The target is a Big-1 domain-containing protein from a Planctomycetales bacterium, possibly one domain of it. Big-1 domains have an immunoglobulin-like fold built largely of strands.

Target sequence: MSRFLSTSLIVAISLLVGCSSTPDGQRPVAKTEVTVNYKGKPVEGATITFVASDDKHPAFGITDANGKAWITTYTPGDGAIVTAHMVSITKMQLDPKGNREVKDQEDPEYDPTAPPNMAPPKNMLPNKYQLVTTSGLKAEIKQIDKNEVTFDLDD

The starting binder is a minibinder of 68 residues, mostly helical.

Starting design: MRRSIKYLLRYDLPIMSRMSTEEALRDLLEQQARHYQKEYPEYAGISDEEIRRIARELVAEVMEEANQ

Predicted starting complex, target first:
């Protein structure tokens, strides 16, 4: 009687280590760091989208407290495809008046007949940057160790 | 009423779900959730485990929807 050896000899570790080559269907990428400023100040929490002209492989990043983001296409932090991209940038923020916390039915503020008090998040950047077709933002990504791209946004 | 962080992430999904791999999508959702965790006091207590679980759930929903 043979048993399933879970045999595991599947050696997951060798598979993990051997990922130096580009998987089928992936295009070459290059490390890309983006800096976003708005009216001269870094923008934290902005979502950056890269779209190449031929594109089914968008890239994304989210800026940190210094307004900087590493771009991801396939694997976290791998960068953007080596080509020209159109770019869009948004920063979504909760409407502070849109949230109301009511914990349970015994709460004096509980009102089961009130509609949910929630507005969708608002974009805190000019709307023209929301779409790659209206933003006027572009990035040329080259096959080098690190692409550094800065966007200085204004009204 | 308080909105879950998962509800907020659904506003990001229409764009972020275009990521080319599930790993990239999950990582981006986790990054956005950590941004919301830092930005809003009502989400400051959410654990890393819960963030990872929510991101996996949203990825699964995106994949299920794409298979229709």

Every structure and every change in binding described here is computed, not measured.

In the starting model, the binder lies across the target with helix 1, helix 2 and the loop between them. At the binder's N-terminus, Arg2 forms a salt bridge with target Glu101. Along helix 1, Tyr7 rests on target Met118, Leu8 on Leu94, Tyr11 on Pro120 and Pro121, and Ile15 on Phe60. In the connecting loop, Arg18 lies against target Pro58, Met19 covers Phe60 and Thr72, and Ser20 and Thr21 meet Tyr74. Helix 2 continues with Glu23 and Asp27 against target Pro76, Leu28 over Phe60 and Ile62, Gln32 on Ile62, and His35 beside Glu44 and Gly45. Near its end, Glu39 hydrogen-bonds to target Gln93, and Tyr40 both packs on Leu94 and hydrogen-bonds to its backbone. Helix 3 makes no steady contact with the target.

The first round combines two binder mutations, Thr21 to Asp and Gly45 to Asp. Thr21, in the loop before helix 2, packs on target Tyr74 and hydrogen-bonds to its backbone; Gly45 lies in a later loop, away from the target. The result is a large predicted loss, and the starting design remains the best design so far. The model no longer settles on a reliable placement, so no new contacts can be read. Asp is charged where Thr is neutral, which may suit the edge of an aromatic ring poorly, but the pair cannot be separated.

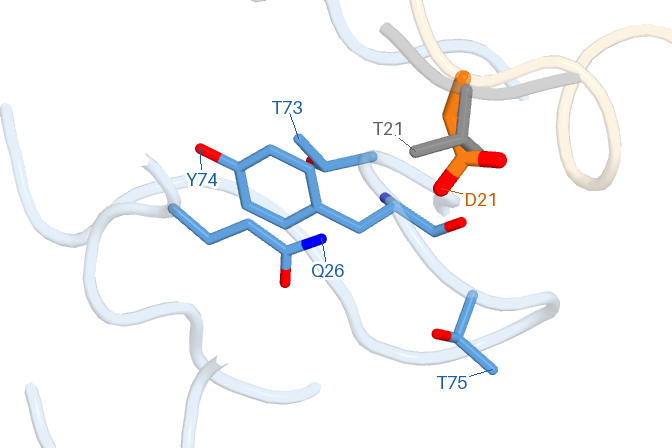
Thr21 to Asp laid onto the earlier design's pose, with the old side chain in gray, the new one in orange and target residues including Thr73, Tyr74 and Thr75 in blue. Dashes in these pictures mark polar contacts in a single prediction; some don't hold up in repeat predictions, and the text doesn't count them.

The next round changes Ala24 to His. Ala24 sits early in helix 2, where its small side chain only grazes target Thr72, Thr73 and Tyr74. Predicted affinity is far lower, and the mutation is dropped. Again the complex has no dependable modelled pose. His is much larger than Ala, so a likely reason is that this close-fitting stretch has little room for it.

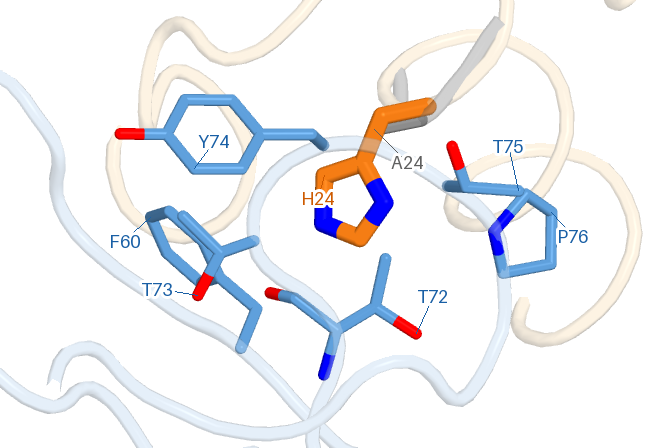
Ala24 to His laid onto the earlier design's pose, near target Phe60, Thr72, Thr73, Tyr74 and Pro76.

Arg18 to Glu follows, in the loop between helices 1 and 2. Arg18 packs on target Pro58, in a loop that also carries the acidic Asp55. The modelled interface deteriorates, and Arg18 stays. The placement of Glu18 is too uncertain to assign contacts. The mutation swaps a positive charge for a negative one, and repulsion from nearby Asp55 is a plausible cause.

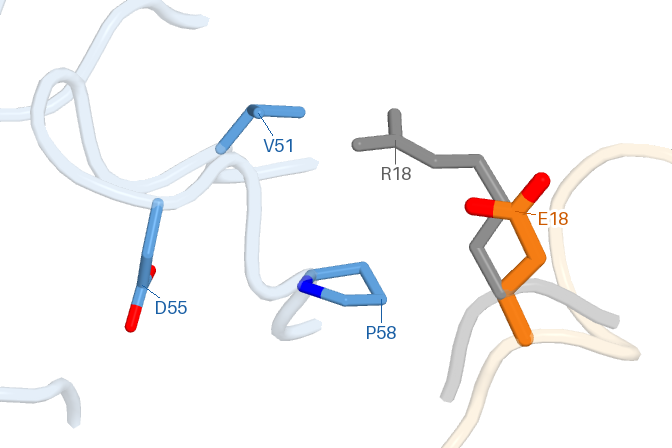
Arg18 to Glu, with target Val51, Asp55 and Pro58 drawn.

Ala24 changes again, this time to Arg. The starting point is the same small residue at the edge of target Thr72, Thr73 and Tyr74. The outcome is another large predicted loss, and the best design so far still has Ala24. No trustworthy pose emerges. Arg is long and charged where His is a shorter ring, yet both are far bulkier than Ala, so size remains the simplest inference.

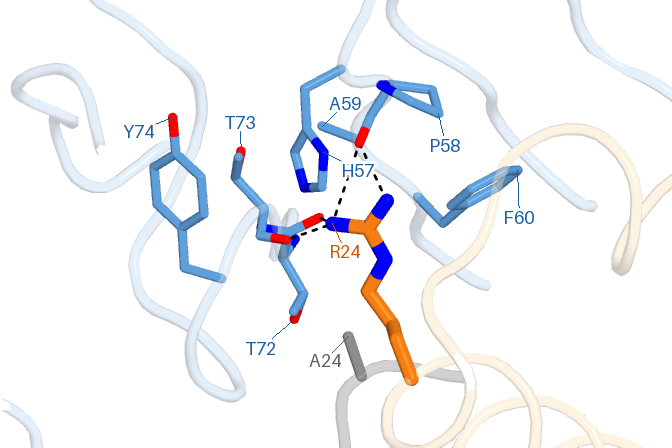
Ala24 to Arg laid onto the earlier design's pose, near target Pro58, Phe60, Thr72, Thr73 and Tyr74.

Two binder mutations come together in the next round: Glu39 to Gln and Val62 to Ala. Glu39, near the end of helix 2, hydrogen-bonds to target Gln93. Val62, in helix 3, has no steady target contact. Here the modelled interface improves, and both mutations are carried forward. The binder shifts on the target; Gln39 only brushes Gln93, and Arg2 loses its packing on Glu101. The listed contacts therefore do not explain the gain. Gln removes a negative charge while staying polar, which may help, but this round alone cannot divide the credit.

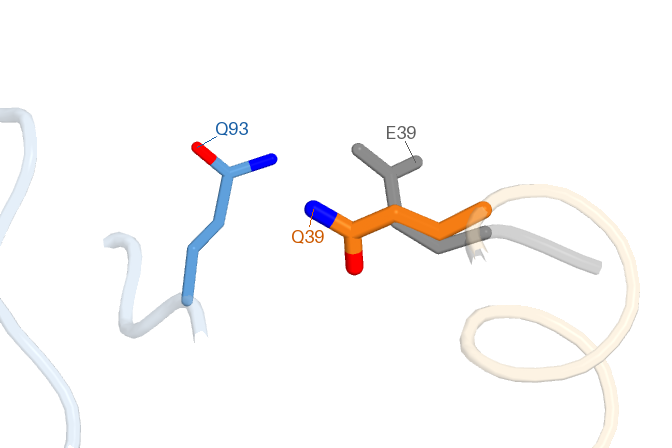
Glu39 to Gln, beside target Gln93.

Tyr40 to Ile is the next mutation. Tyr40 follows helix 2, with its ring against target Leu94 and a hydrogen bond to that residue's backbone. Predicted affinity is lower, so Tyr40 is kept. The pose shifts, and Ile40 packs on target Pro96 instead. Ile is greasy enough to pack but has no hydroxyl group, so losing the hydrogen bond is a reasonable explanation.

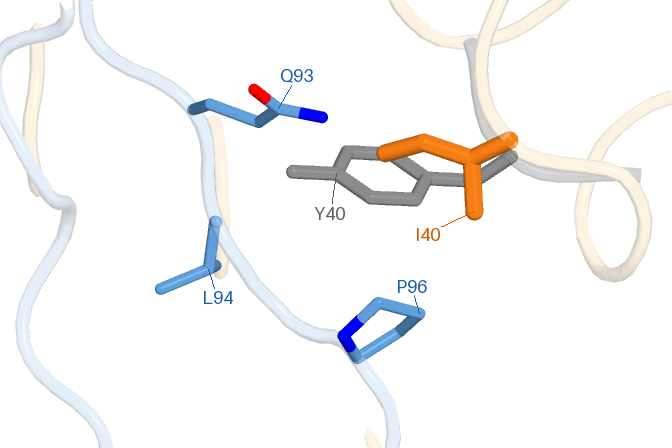
Tyr40 to Ile, with target Gln93, Leu94 and Pro96 drawn.

Met63 to Arg alters helix 3, at a position that touches nothing on the target. The round brings a predicted gain, and Arg63 joins the best design so far. It still makes no steady target contact, although the binder's pose moves. Any benefit must be indirect. A charged side chain generally suits a water-facing surface better than a greasy one, but the contacts do not show whether that is the cause.

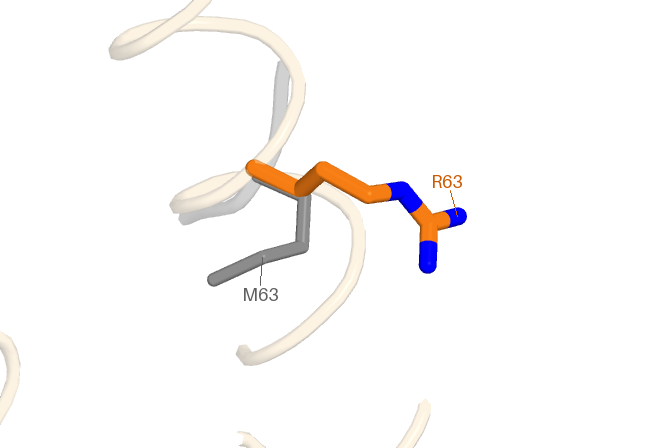
Met63 to Arg, where no target residue is close enough to be drawn.

In the best design so far, Arg18 now forms a salt bridge with target Asp55 as well as packing on Pro58, and Gln39 packs on Gln93. The next round changes both, Arg18 to Pro and Gln39 to Lys. Binding is predicted to be far weaker, and neither mutation is retained. Pro18 has no steady target contact, while Lys39 still packs on Gln93. Arg3 gains a hydrogen bond to the backbone of target Asp95, and Met19 turns to Pro58, but Ile15 and Met19 both lose Phe60, and Met19 also leaves Thr72. Losing the charge that pairs with Asp55 probably contributes, though the two mutations are not separated here.

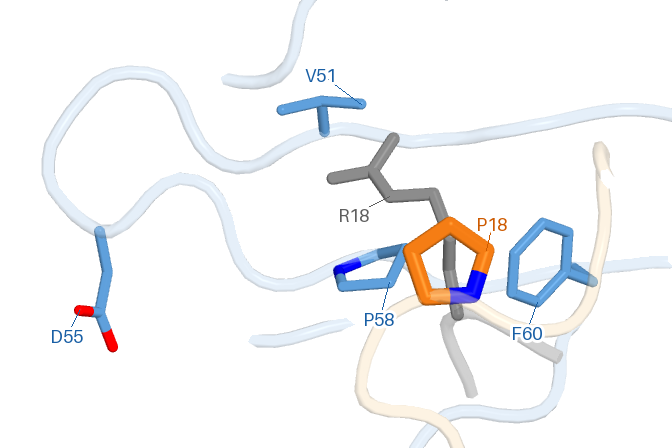
Arg18 to Pro, with target Val51, Asp55, Pro58 and Phe60 drawn.

Gln39 to His is then tried alone, replacing the side chain that packs on target Gln93. The predicted loss is large, and Gln39 remains. Yet the model shows new contacts: His39 packs on and hydrogen-bonds to target Glu44, Arg3 hydrogen-bonds to the backbone of Gly98, and Glu42 hydrogen-bonds to Asn99. Added contacts do not amount to better predicted binding here, and the contact list offers no clear reason.

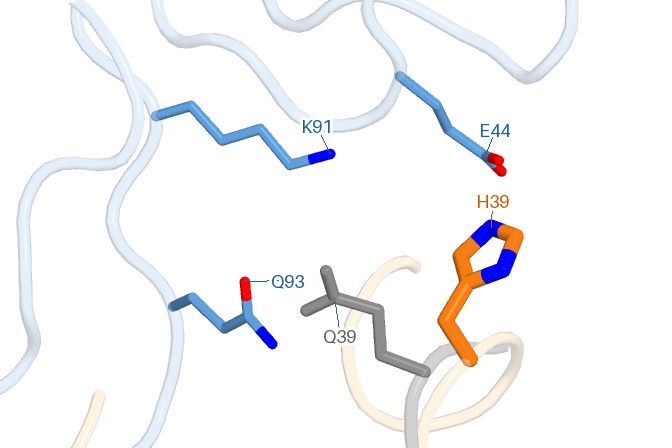
Gln39 to His, with target Glu44, Lys91 and Gln93 drawn.

The following round pairs Arg18 to Phe with Tyr40 to Phe. Arg18 holds target Asp55 and Pro58; Tyr40 packs on Leu94 and hydrogen-bonds to its backbone. The modelled interface deteriorates sharply, and both original residues stay. Neither Phe has a reliably modelled position. Phe can offer packing at both sites, but it cannot replace Arg's charge or Tyr's hydroxyl, and either loss could matter.

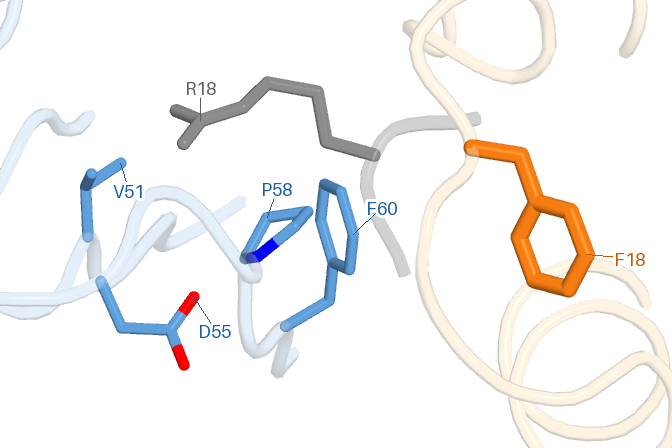
Arg18 to Phe, with target Val51, Asp55, Pro58 and Phe60 drawn.

Gln39 to Glu restores the starting residue at this position, now within the improved design. Gln39 packs on target Gln93 beforehand. The change costs predicted affinity, so Gln39 is retained. Glu39 makes no steady target contact. This single mutation supports a preference for Gln over Glu in the current background, perhaps because a neutral polar side chain sits more easily beside Gln93 than a charged one.

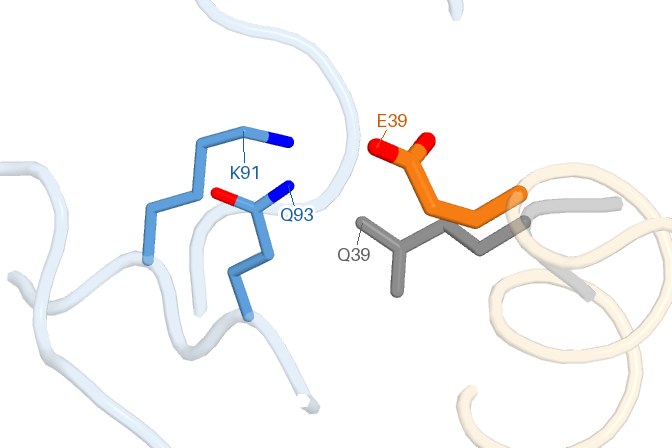
Gln39 to Glu, with target Lys91 and Gln93 drawn.

Ile15 to Leu and Lys38 to Gln arrive together. Ile15, in helix 1, packs on target Phe60; Lys38, in helix 2, lies at the fringe of Glu44. A large predicted loss results, and the best design so far is unchanged. Leu15 still packs on Phe60 and Gln38 still grazes Glu44, but Arg18 loses its salt bridge with Asp55. Replacing Lys38 also removes a positive charge near acidic Glu44, a possible factor that this pair cannot isolate.

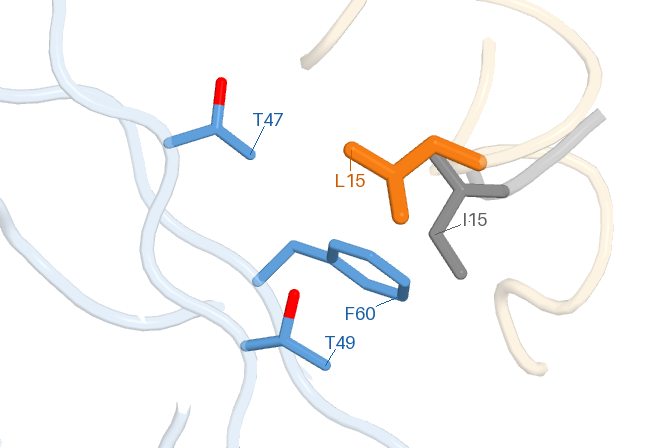
Ile15 to Leu, with target Thr47, Thr49 and Phe60 drawn.

Pro14 to Glu changes a helix 1 residue with no steady target contact. The modelled interface improves, and Glu14 is carried forward. Glu14 itself still touches nothing on the target, but its neighbors do more: Arg3 and Tyr7 gain hydrogen bonds to the backbones of target Asn117 and Ala119, and Leu8 packs on Pro121. Ile15 gives up Phe60. The benefit appears indirect; proline's rigid ring fits poorly within a helix, so replacing it may let helix 1 settle better.

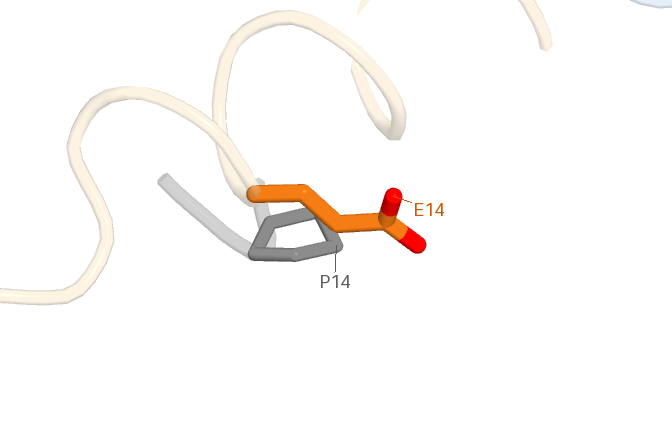
Pro14 to Glu, where no target residue is close enough to be drawn.

Arg18 to Tyr is next. Arg18 now hydrogen-bonds to the backbone of target Asp55 in addition to its salt bridge there and its packing on Pro58. Predicted affinity falls steeply, and Arg18 survives again. Tyr18 merely skims Pro58. Leu28 gains packing on Gly61, but Arg3 and Tyr7 lose their hydrogen bonds to Asn117 and Ala119. An aromatic ring lacks the positive charge that answers Asp55, which is the likeliest reason.

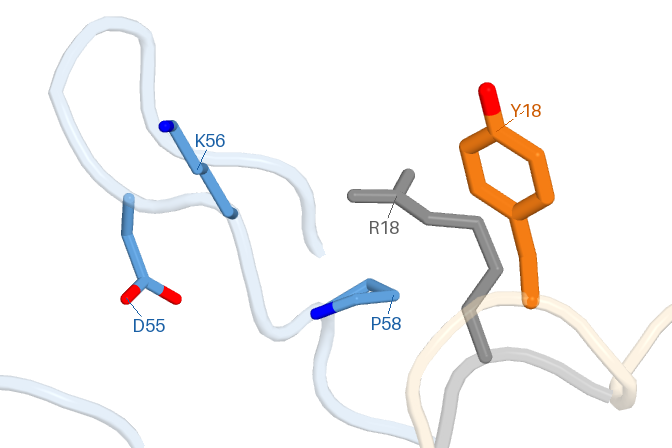
Arg18 to Tyr, with target Asp55, Lys56 and Pro58 drawn.

Another pair follows: Ala24 to Met and Tyr40 to Thr. Ala24 lightly touches target Thr72, Tyr74 and Pro76, while Tyr40 keeps its packing and hydrogen bond at Leu94. The pair is predicted to bind far less well, and it is set aside. The model gives no firm pose. Met adds bulk at position 24, and Thr is too small to replace Tyr's ring; either could be responsible.

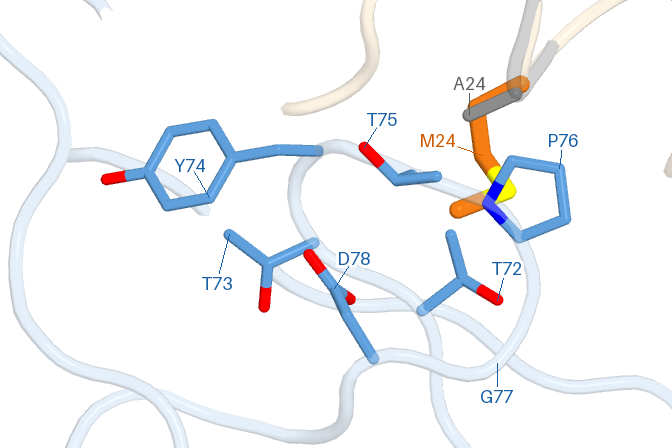
Ala24 to Met laid onto the earlier design's pose, near target Thr72, Thr73, Tyr74 and Pro76.

Lys38 to Met is combined with Tyr40 to Gln. Lys38 now forms a salt bridge with target Glu44, and Tyr40 still holds Leu94. The outcome is a severe predicted loss, leaving both residues in place. No contacts can be assigned with confidence. Met has no charge to offer Glu44, and Gln has no aromatic ring for Leu94, but the shares of the two are unknown.

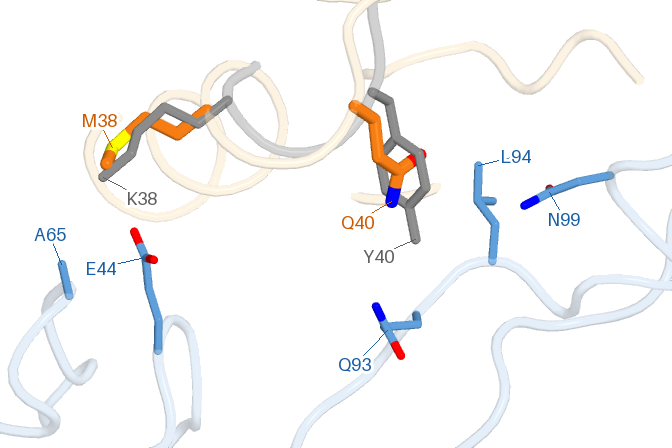
Tyr40 to Gln and Lys38 to Met laid onto the earlier design's pose, with target Glu44, Gln93, Leu94 and Asn99 among the residues drawn.

Arg18 to Pro returns, this time alone. Arg18 again supplies the salt bridge and backbone hydrogen bond to target Asp55 and the packing on Pro58. The modelled interface is much worse, and the mutation is rejected. Pro18 makes no steady target contact, and nearby Ser20 loses Tyr74. With no second mutation to share the blame, losing Arg's charge and reach is a sound inference.

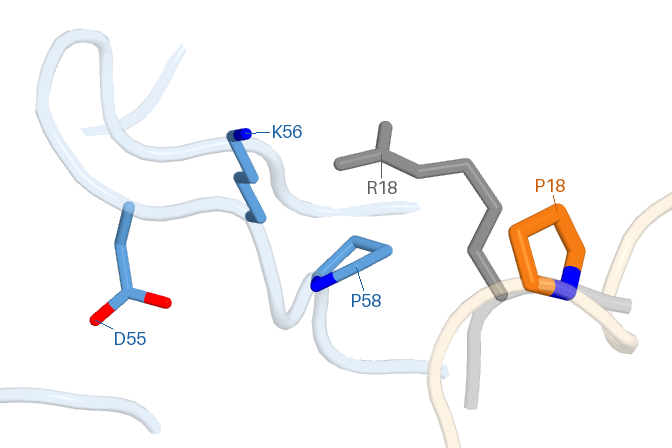
Arg18 to Pro, with target Asp55, Lys56 and Pro58 drawn.

The overall best design is therefore the one carrying Glu39 to Gln, Val62 to Ala, Met63 to Arg and Pro14 to Glu. Its predicted affinity is far higher than that of the starting design, and its interface is modelled with confidence.

Overall best design: MRRSIKYLLRYDLEIMSRMSTEEALRDLLEQQARHYQKQYPEYAGISDEEIRRIARELVAEAREEANQ

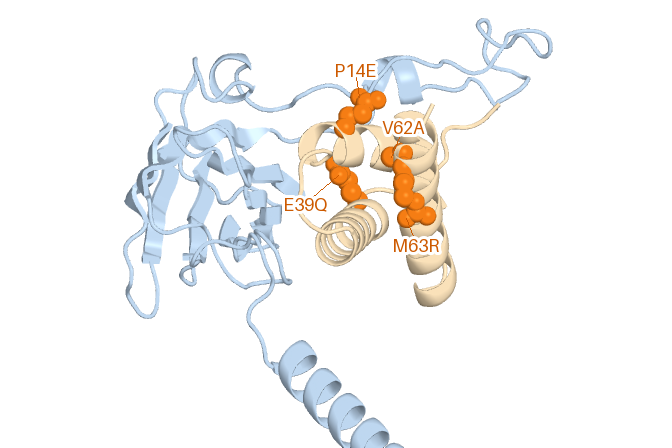
The whole final complex, with the target in pale blue, the binder in pale orange and the side chains that differ from the start as orange spheres.

The predictions favor a binder that meets this target with helix 1, helix 2 and the loop between them. Position 18 calls for Arg, whose positive charge answers target Asp55; Glu, Tyr and Pro each lose ground alone, and Phe does so in a pair. Position 24 favors a small residue: His and Arg fail alone, and Met fails alongside another mutation. Position 40 favors Tyr, which offers both a ring and a hydrogen bond at Leu94; Ile alone is worse, while Phe, Thr and Gln are tested only in pairs. Position 39 favors Gln over Glu or His, with Lys tested only in a pair. Lys38 looks useful opposite Glu44, and Thr21 beside Tyr74, but the evidence for both comes from combined mutations.

Other contacts are suggestive rather than tested. In the final model, Met16, Met19 and Leu28 cover target Phe60 with greasy side chains, while Arg3, Tyr7, Leu8 and Tyr11 hold the stretch from Asn117 to Pro121. Changes away from the interface can matter too, as Arg63 and Glu14 show. The predictions advise against bulk at position 24, against losing the positive charge at position 18, and against judging a mutation by its number of new contacts.